# Mutating a nanobody against a bacterial helix-turn-helix protein

The target, a bacterial HTH cro/C1-type domain-containing protein: MVKPTRVTNDIRTLRFRHGEMTQAELAQRLGVTRQTVIAIEQGRYSPSLEMAFQIARVFGVPLDEVFQYPHEEVSAS

The starting nanobody, numbered sequentially along its chain: QVKLEESGGGLVQAGGSLRLSCAASGSTSSIRTMGWFRQAPGKEREFVADIIRRRGSTYYADSVKGRFTIYRDNYKNTVYLQMNSLKPEDTAVYYCNAITPNSAAEYWGQGTQVTVSS

Co-folded model of the target and the binder:
Amino acid sequence: MVKPTRVTNDIRTLRFRHGEMTQAELAQRLGVTRQTVIAIEQGRYSPSLEMAFQIARVFGVPLDEVFQYPHEEVSAS
Amino acid sequence: QVKLEESGGGLVQAGGSLRLSCAASGSTSSIRTMGWFRQAPGKEREFVADIIRRRGSTYYADSVKGRFTIYRDNYKNTVYLQMNSLKPEDTAVYYCNAITPNSAAEYWGQGTQVTVSS
């Protein structure tokens, strides 16, 4: 059973900044299926650390501009 | 479901300024990025600028850097594009765009015409 990830990402934003790159084009650059890219973007699957860095490299940005872990307040408002 | 409404377009002379507005309504808490694209007749739609809500970071196409400023109103789900030193080449329909991190779909406004006369 795969748990949903709380890691968020800006991959769709970055793709749009880069000529509206399609999910298929990103998948080709990463050597994965389009379905894998879709799952990552939707937060259904957390990529490996290596894959996360590869994605950042495609867009030429630091990792934390691609993926973020939300601040969760312990006292939850 | 997010609805985007652009305003502020119009006719302006070269060297002039306009401010575009994009108001988001509906399920706006999921919006990650709001931004602007433009499409001139006979050309492909091109990126202009965006702003990521969480970090407030902005990004601009090279063709508009130093002339356009994107910013948001923290109390309203509204993003603005201040366009200064306008050129005839800036003539286009400007579209507001909103992106969510967990959706395959993006949201687009209907567009607002900006015409810059020489």
């Amino acid at each position: 059973m795969v748990k949903p990830t709380r890691v968020t990402n800006d991959i769709r934003t970055l793709r749009f900044r880069h000529g509206e790159m399609t999910q298929a084009e990103l998948a080709q650059r990463l050597g994965v299926t389009r379905q894998t890219v879709i799952a990552i973007e939707q937060g259904r699957y957390s990529p490996s650390l290596e894959m996360a860095f590869q994605i950042a490299r495609v867009f030429g940005v630091p990792l934390d501009e691609v993926f973020q872990y939300p601040h969760e307040e312990v006292s939850a408002s | 479901q997010v609805k985007l409404e652009e305003s502020g377009g119009g006719l302006v002379q070269a060297g002039g300024s306009l401010r575009l507005s994009c108001a988001a309504s509906g399920s706006t808490s999921s919006i990650r990025t709001m931004g602007w694209f433009r499409q001139a007749p006979g050309k492909e739609r091109e990126f202009v600028a965006d702003i990521i809500r969480r970090r407030g970071s902005t990004y601009y196409a090279d063709s508009v850097k130093g002339r356009f400023t994107i910013y948001r109103d923290n109390y309203k789900n509204t993003v603005y594009l201040q366009m200064n030193s306008l050129k005839p080449e800036d003539t286009a329909v400007y579209y507001c765009n909103a992106i969510t991190p967990n959706s395959a779909a993006e949201y687009w406004g209907q567009g607002t015409q900006v015409t810059v006369s020489s």

The site combined a helical face of the target, bearing Arg12, Thr13, Phe16 and Arg17, with neighbouring loops. The nanobody began with salt bridges from Arg32 to the target's Asp10, Arg45 to Glu20, Asp50 to Arg17 and Glu106 to Arg12. Its Phe37 and Ile99 lay against the target's Phe16.

All structures and outcomes here are a model's predictions, plausible but never measured. In each round, a script mutated the best design so far, the incumbent, and the variant was compared with it.

## Thr33 to Gly, Arg55 to Phe, Ile99 to Phe

Round one made Thr33 to Gly, Arg55 to Phe and Ile99 to Phe, and the predicted effect was negative. No reliable complex emerged. Glycine could not replace threonine's side-chain contact with the target's Thr13, phenylalanine removed a positive charge beside Glu65, and a ring at 99 may have crowded Arg12 and Phe16. Any of these could have mattered.

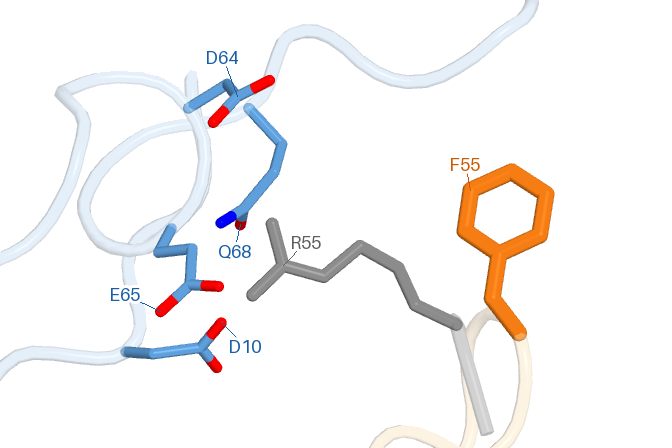
Arg55 to Phe, overlaid on the earlier pose near Asp10, Asp64, Glu65 and Gln68, with the old side chain gray, the new one orange and target residues blue. These views use one predicted model apiece and draw its polar contacts as dashes; only those that persist from model to model count as bonds in the text.

## Ile99 to Met

With Ile99 to Met alone, in CDR3, the nanobody was predicted to bind more tightly. Isoleucine had touched the target's Arg12 and Phe16, and methionine reached Thr13 as well. Its flexible, unbranched chain probably fitted this surface better. Although the binder's Thr33 lost its hydrogen bond to Thr13 and Arg55 left Glu65, this became the incumbent.

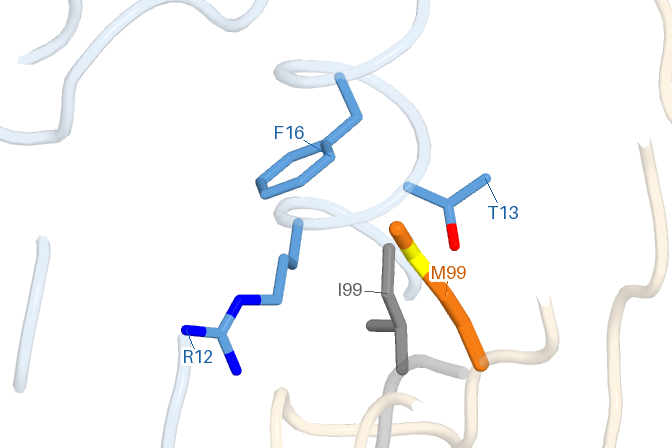
Ile99 to Met beside the target's Arg12, Thr13 and Phe16.

## Arg54 to Asp, Tyr59 to Trp, Ser103 to Arg

Next came Arg54 to Asp, Tyr59 to Trp and Ser103 to Arg, which were predicted to destabilize the complex. The model found no convincing placement. Arg54 had only grazed the target, but Tyr59 had rested on Arg17, and Ser103 had touched Arg12 and hydrogen-bonded to Glu41. A larger ring, or a new positive charge beside Arg12, may have fitted poorly.

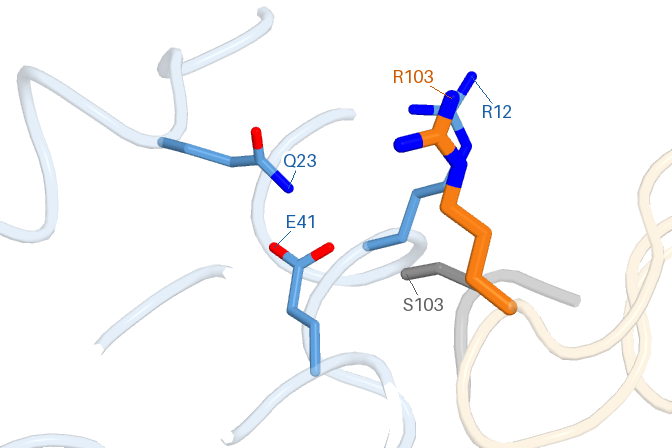
Ser103 to Arg near the target's Arg12, Gln23 and Glu41.

## Tyr59 to His, Ser103 to Gly, Glu106 to Asp

The modelled interface improved with Tyr59 to His, Ser103 to Gly and Glu106 to Asp. Histidine, which can both donate and accept hydrogen bonds, kept tyrosine's contact with the target's Arg17 and added bonds to Arg17 and Glu65. Gly103 gave up the bond to Glu41, while the shorter Asp106 preserved the salt bridge to Arg12. All three were carried forward, their separate contributions unknown.

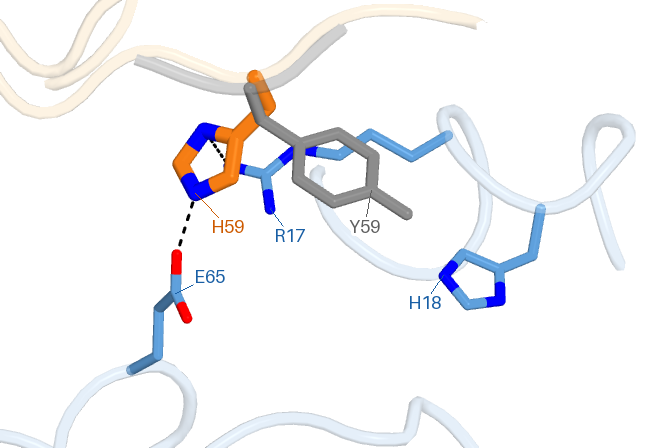
Tyr59 to His near the target's Arg17, His18 and Glu65.

## Thr33 to Tyr, Thr100 to Ser

Pairing Thr33 to Tyr with Thr100 to Ser gave a variant predicted to bind more weakly. Tyr33, in CDR1, kept the contact with the target's Thr13 and also reached Asp10, packing against it and forming a hydrogen bond. However, the binder's His59 lost its bond to Glu65, which may have offset that gain. Position 100 had no lasting target contact either way.

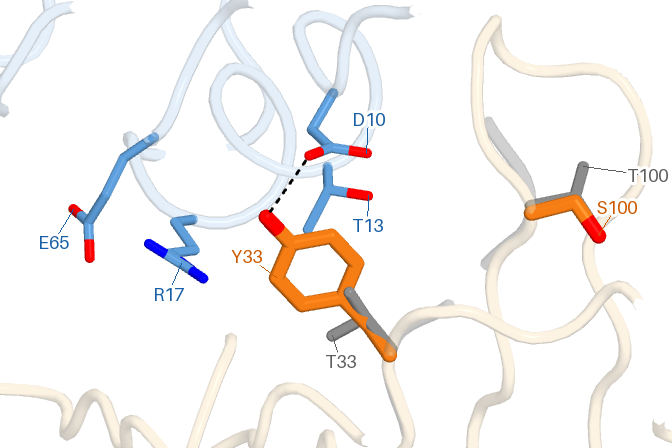
Thr33 to Tyr and Thr100 to Ser, with the target's Asp10, Thr13, Arg17 and Glu65.

## Thr100 to Ser

By itself, Thr100 to Ser left predicted binding essentially unchanged. Neither side chain engaged the target consistently, and the incumbent stayed. This suggested that the previous setback involved Tyr33, alone or in combination.

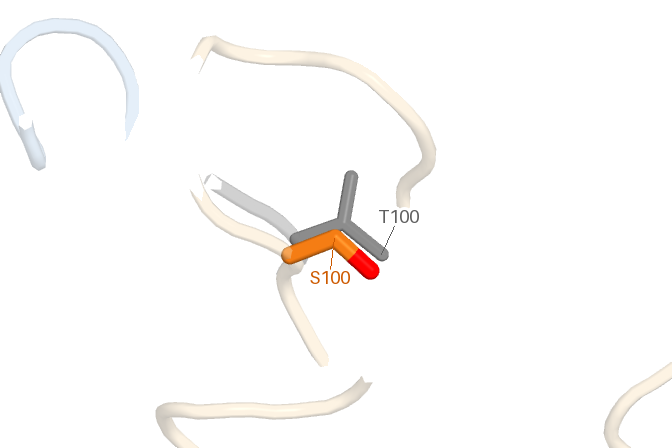
Thr100 to Ser, with no target residue near enough to draw.

## Thr33 to Tyr, Ile52 to Asn, Arg54 to Gly

Round seven combined Thr33 to Tyr with Ile52 to Asn and Arg54 to Gly, and the predicted effect was positive. Tyrosine again extended the contact from the target's Thr13 to Asp10, this time without the hydrogen bond, while the binder's Pro101 stopped packing against Thr8. Neither CDR2 position held onto the target before or after. Their smaller residues may have helped accommodate the ring, though the contacts did not show this. The trio entered the incumbent.

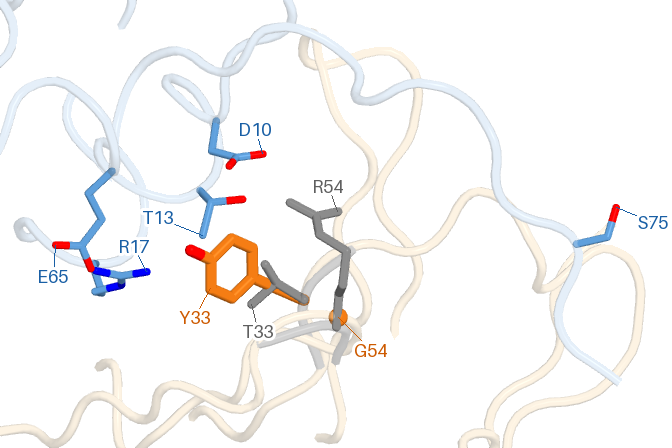
Thr33 to Tyr and Arg54 to Gly, with the target's Asp10, Thr13, Arg17, Glu65 and Ser75.

## Asp106 to Leu

Under the single mutation Asp106 to Leu, the modelled interface deteriorated sharply. Aspartate had formed a salt bridge with the target's Arg12, and with leucine no dependable binding arrangement remained. Leucine is similar in shape but uncharged, so the charge pairing was probably essential.

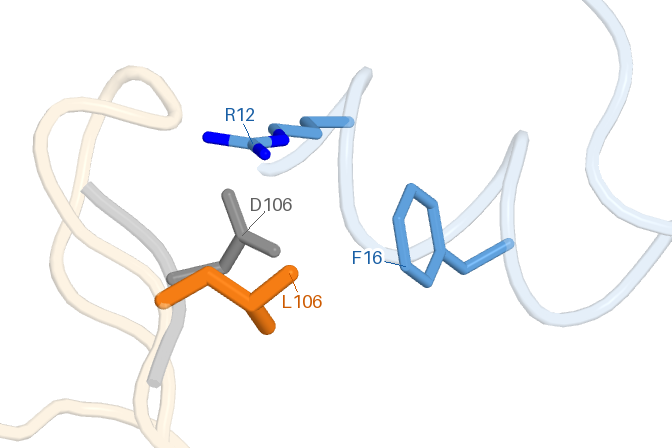
Asp106 to Leu beside the target's Arg12 and Phe16.

## Thr100 to Ser, Ala105 to Gly

Together, Thr100 to Ser and Ala105 to Gly were predicted to stabilize the complex. Neither position made a persistent contact, but the binder's Asp106 now packed against the target's Arg12 as well as pairing with its charge. A flexible glycine next door may have let it settle, although Gly105 was never tested alone. Both mutations were kept.

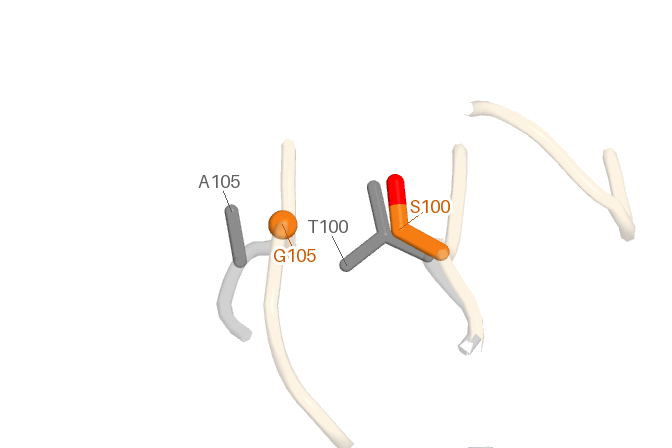
Thr100 to Ser and Ala105 to Gly, with no target residue within drawing range.

## Asn102 to Gln, Gly103 to Ser, Asp106 to Gly

A variant carrying Asn102 to Gln, Gly103 to Ser and Asp106 to Gly was predicted to bind far more weakly. It could not be placed reliably. Asn102 had nestled against the target's Thr8 and Gln42 and hydrogen-bonded to Asn9, including its backbone, a geometry that longer glutamine might disturb. Position 103 had only brushed Arg12 and Glu41. Losing the acid at 106 could alone have explained the result.

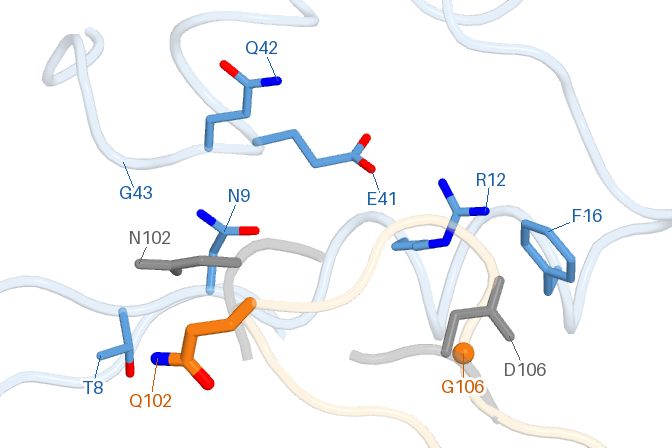
Asn102 to Gln and Asp106 to Gly, overlaid on the earlier pose near the target's Thr8, Asn9, Arg12, Phe16 and Gln42.

## Tyr33 to Ile, Gly103 to Val, Asp106 to Arg

For Tyr33 to Ile, Gly103 to Val and Asp106 to Arg, the predicted effect was strongly negative. No credible complex formed in the model. Arginine replaced the partner of the target's Arg12 with a like charge, the likeliest cause. Isoleucine also removed the ring lying on Asp10 and Thr13, and valine added bulk near Arg12 and Glu41.

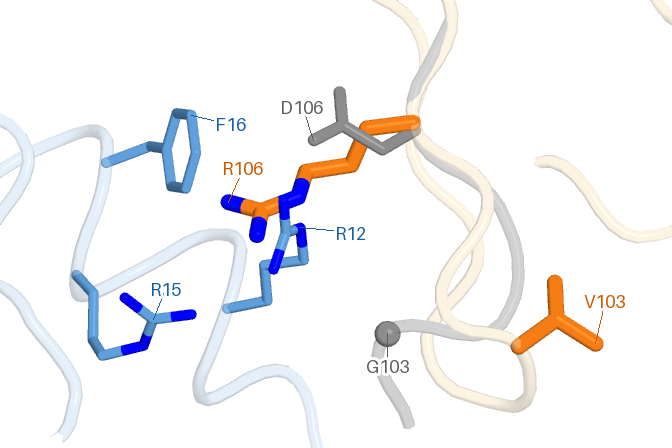
Asp106 to Arg and Gly103 to Val, overlaid on the earlier pose near the target's Arg12, Arg15 and Phe16.

## Arg55 to Ser

Arg55 to Ser made no appreciable difference to predicted binding. Arginine had only skimmed the target's Asp64 and Glu65, and serine made no regular contact. Merely lying near opposite charges apparently contributed little. The incumbent retained Arg55.

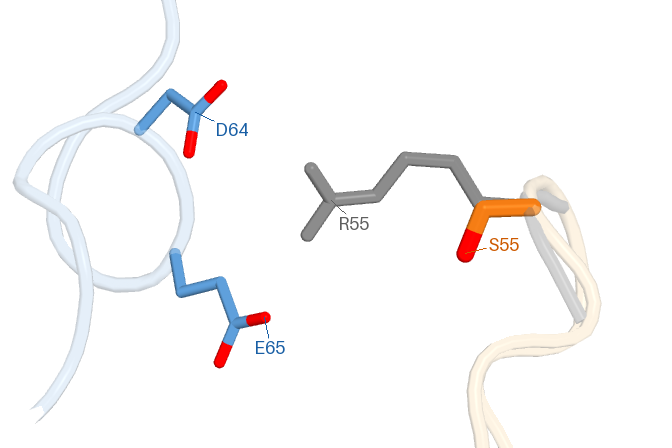
Arg55 to Ser near the target's Asp64 and Glu65.

## Asn102 to Tyr, Asp106 to Gly

Introducing Asn102 to Tyr and Asp106 to Gly was predicted to destabilize the complex severely. The nanobody's position became uncertain. Tyrosine replaced the compact amide beside the target's Asn9, and glycine removed the acid facing Arg12, so the ring's own cost could not be separated.

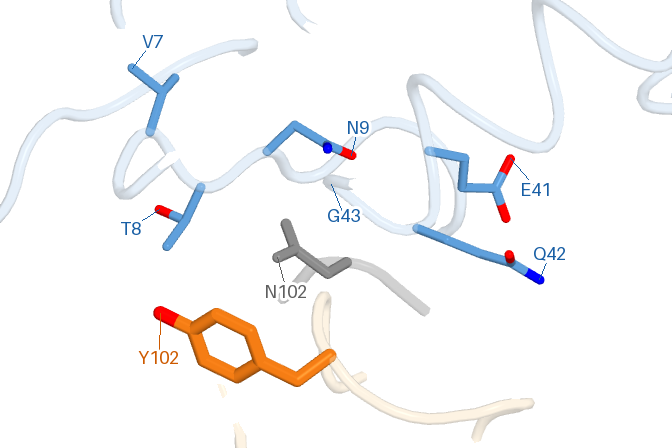
Asn102 to Tyr, overlaid on the earlier pose near the target's Thr8, Asn9, Glu41 and Gln42.

## Pro101 to Phe, Asn102 to Tyr, Asp106 to Leu

The modelled interface deteriorated greatly with Pro101 to Phe, Asn102 to Tyr and Asp106 to Leu. No trustworthy pose was found. Proline had lightly touched the target's Thr8, Asn9 and Asp10, and adjacent aromatic rings may have crowded the loop that Asn102 had gripped. Leu106, though, had already caused a comparable loss by itself.

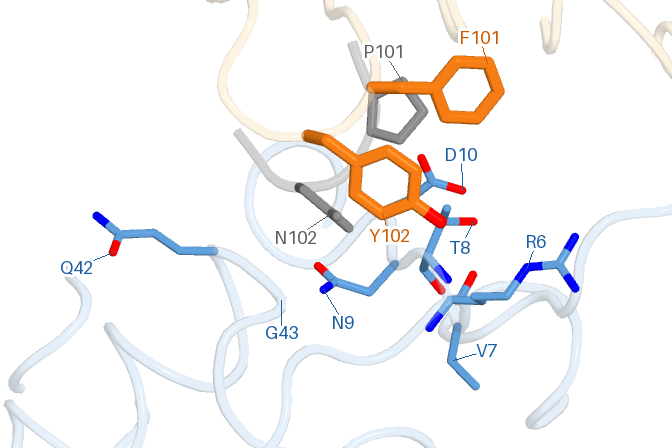
Asn102 to Tyr and Pro101 to Phe, overlaid on the earlier pose near the target's Thr8, Asn9, Asp10 and Gln42.

## Met99 to Ile, Asp106 to Glu

Restoring two starting residues, through Met99 to Ile and Asp106 to Glu, gave much weaker predicted binding. Yet isoleucine still touched the target's Arg12, Thr13 and Phe16. Glutamate kept its hold on Arg12 and reached Phe16, and the binder's Phe37 gained contact with Glu20. These contacts did not explain the loss, although its direction agreed with the earlier preference for Met99.

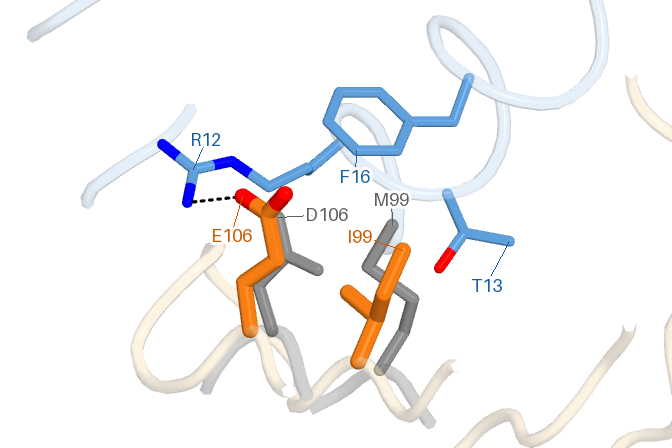
Met99 to Ile and Asp106 to Glu beside the target's Arg12, Thr13 and Phe16.

## His59 to Tyr, Met99 to Phe, Pro101 to Arg

With His59 to Tyr, Met99 to Phe and Pro101 to Arg, the nanobody was predicted to bind far more weakly. The model could not settle on a complex. Tyrosine had been tolerated against the target's Arg17 before, so suspicion fell on the rigid ring facing Arg12, Thr13 and Phe16, or on losing proline's backbone constraint near Asn9. The incumbent stood.

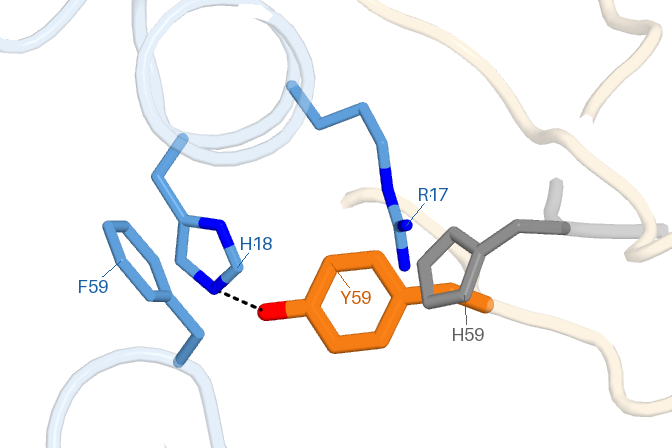
His59 to Tyr near the target's Arg17, His18 and Phe59.

## What this target wants from a binder

The best design came from round nine, with a confidently modelled interface and far tighter predicted binding than the start. It had acquired Tyr33, Asn52, Gly54, His59, Met99, Ser100, Gly103, Gly105 and Asp106.

Its sequence: QVKLEESGGGLVQAGGSLRLSCAASGSTSSIRYMGWFRQAPGKEREFVADINRGRGSTHYADSVKGRFTIYRDNYKNTVYLQMNSLKPEDTAVYYCNAMSPNGAGDYWGQGTQVTVSS

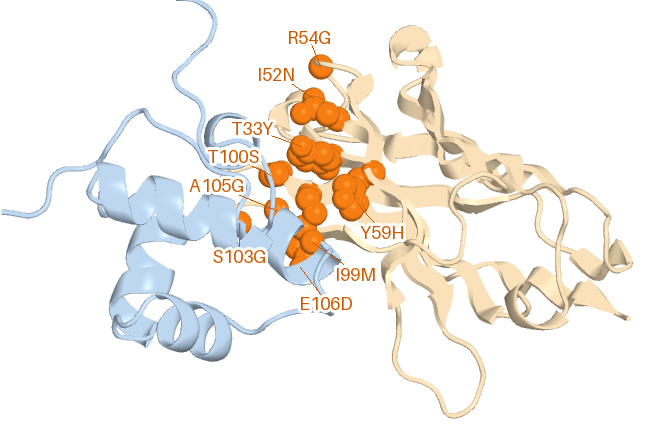
The whole complex, with the target pale blue, the nanobody pale orange and side chains that differ from the start as orange spheres.

The predictions favored, most clearly, an acid at binder position 106 facing the target's Arg12, with aspartate in the best designs. They also favored flexible, hydrophobic Met99 across Arg12, Thr13 and Phe16. The binder's Asn102 offered a compact amide for Asn9, though it was never changed alone. His59 against Arg17 and Tyr33 over Asp10 helped only as parts of combinations, and the tyrosine depended on its company.

Around these stood binder residues that were never varied: Arg32, Arg45 and Asp50 paired with the target's Asp10, Glu20 and Arg17, while Phe37 and Trp108 covered Phe16 and Phe47 lay on Arg17.

The predictions argued against a neutral or positive residue at 106 and, less conclusively, against aromatic rings at 99 or 102 and large side chains at 103. Overall, they favored matched charges around a closely fitted hydrophobic patch, with small residues nearby in CDR3.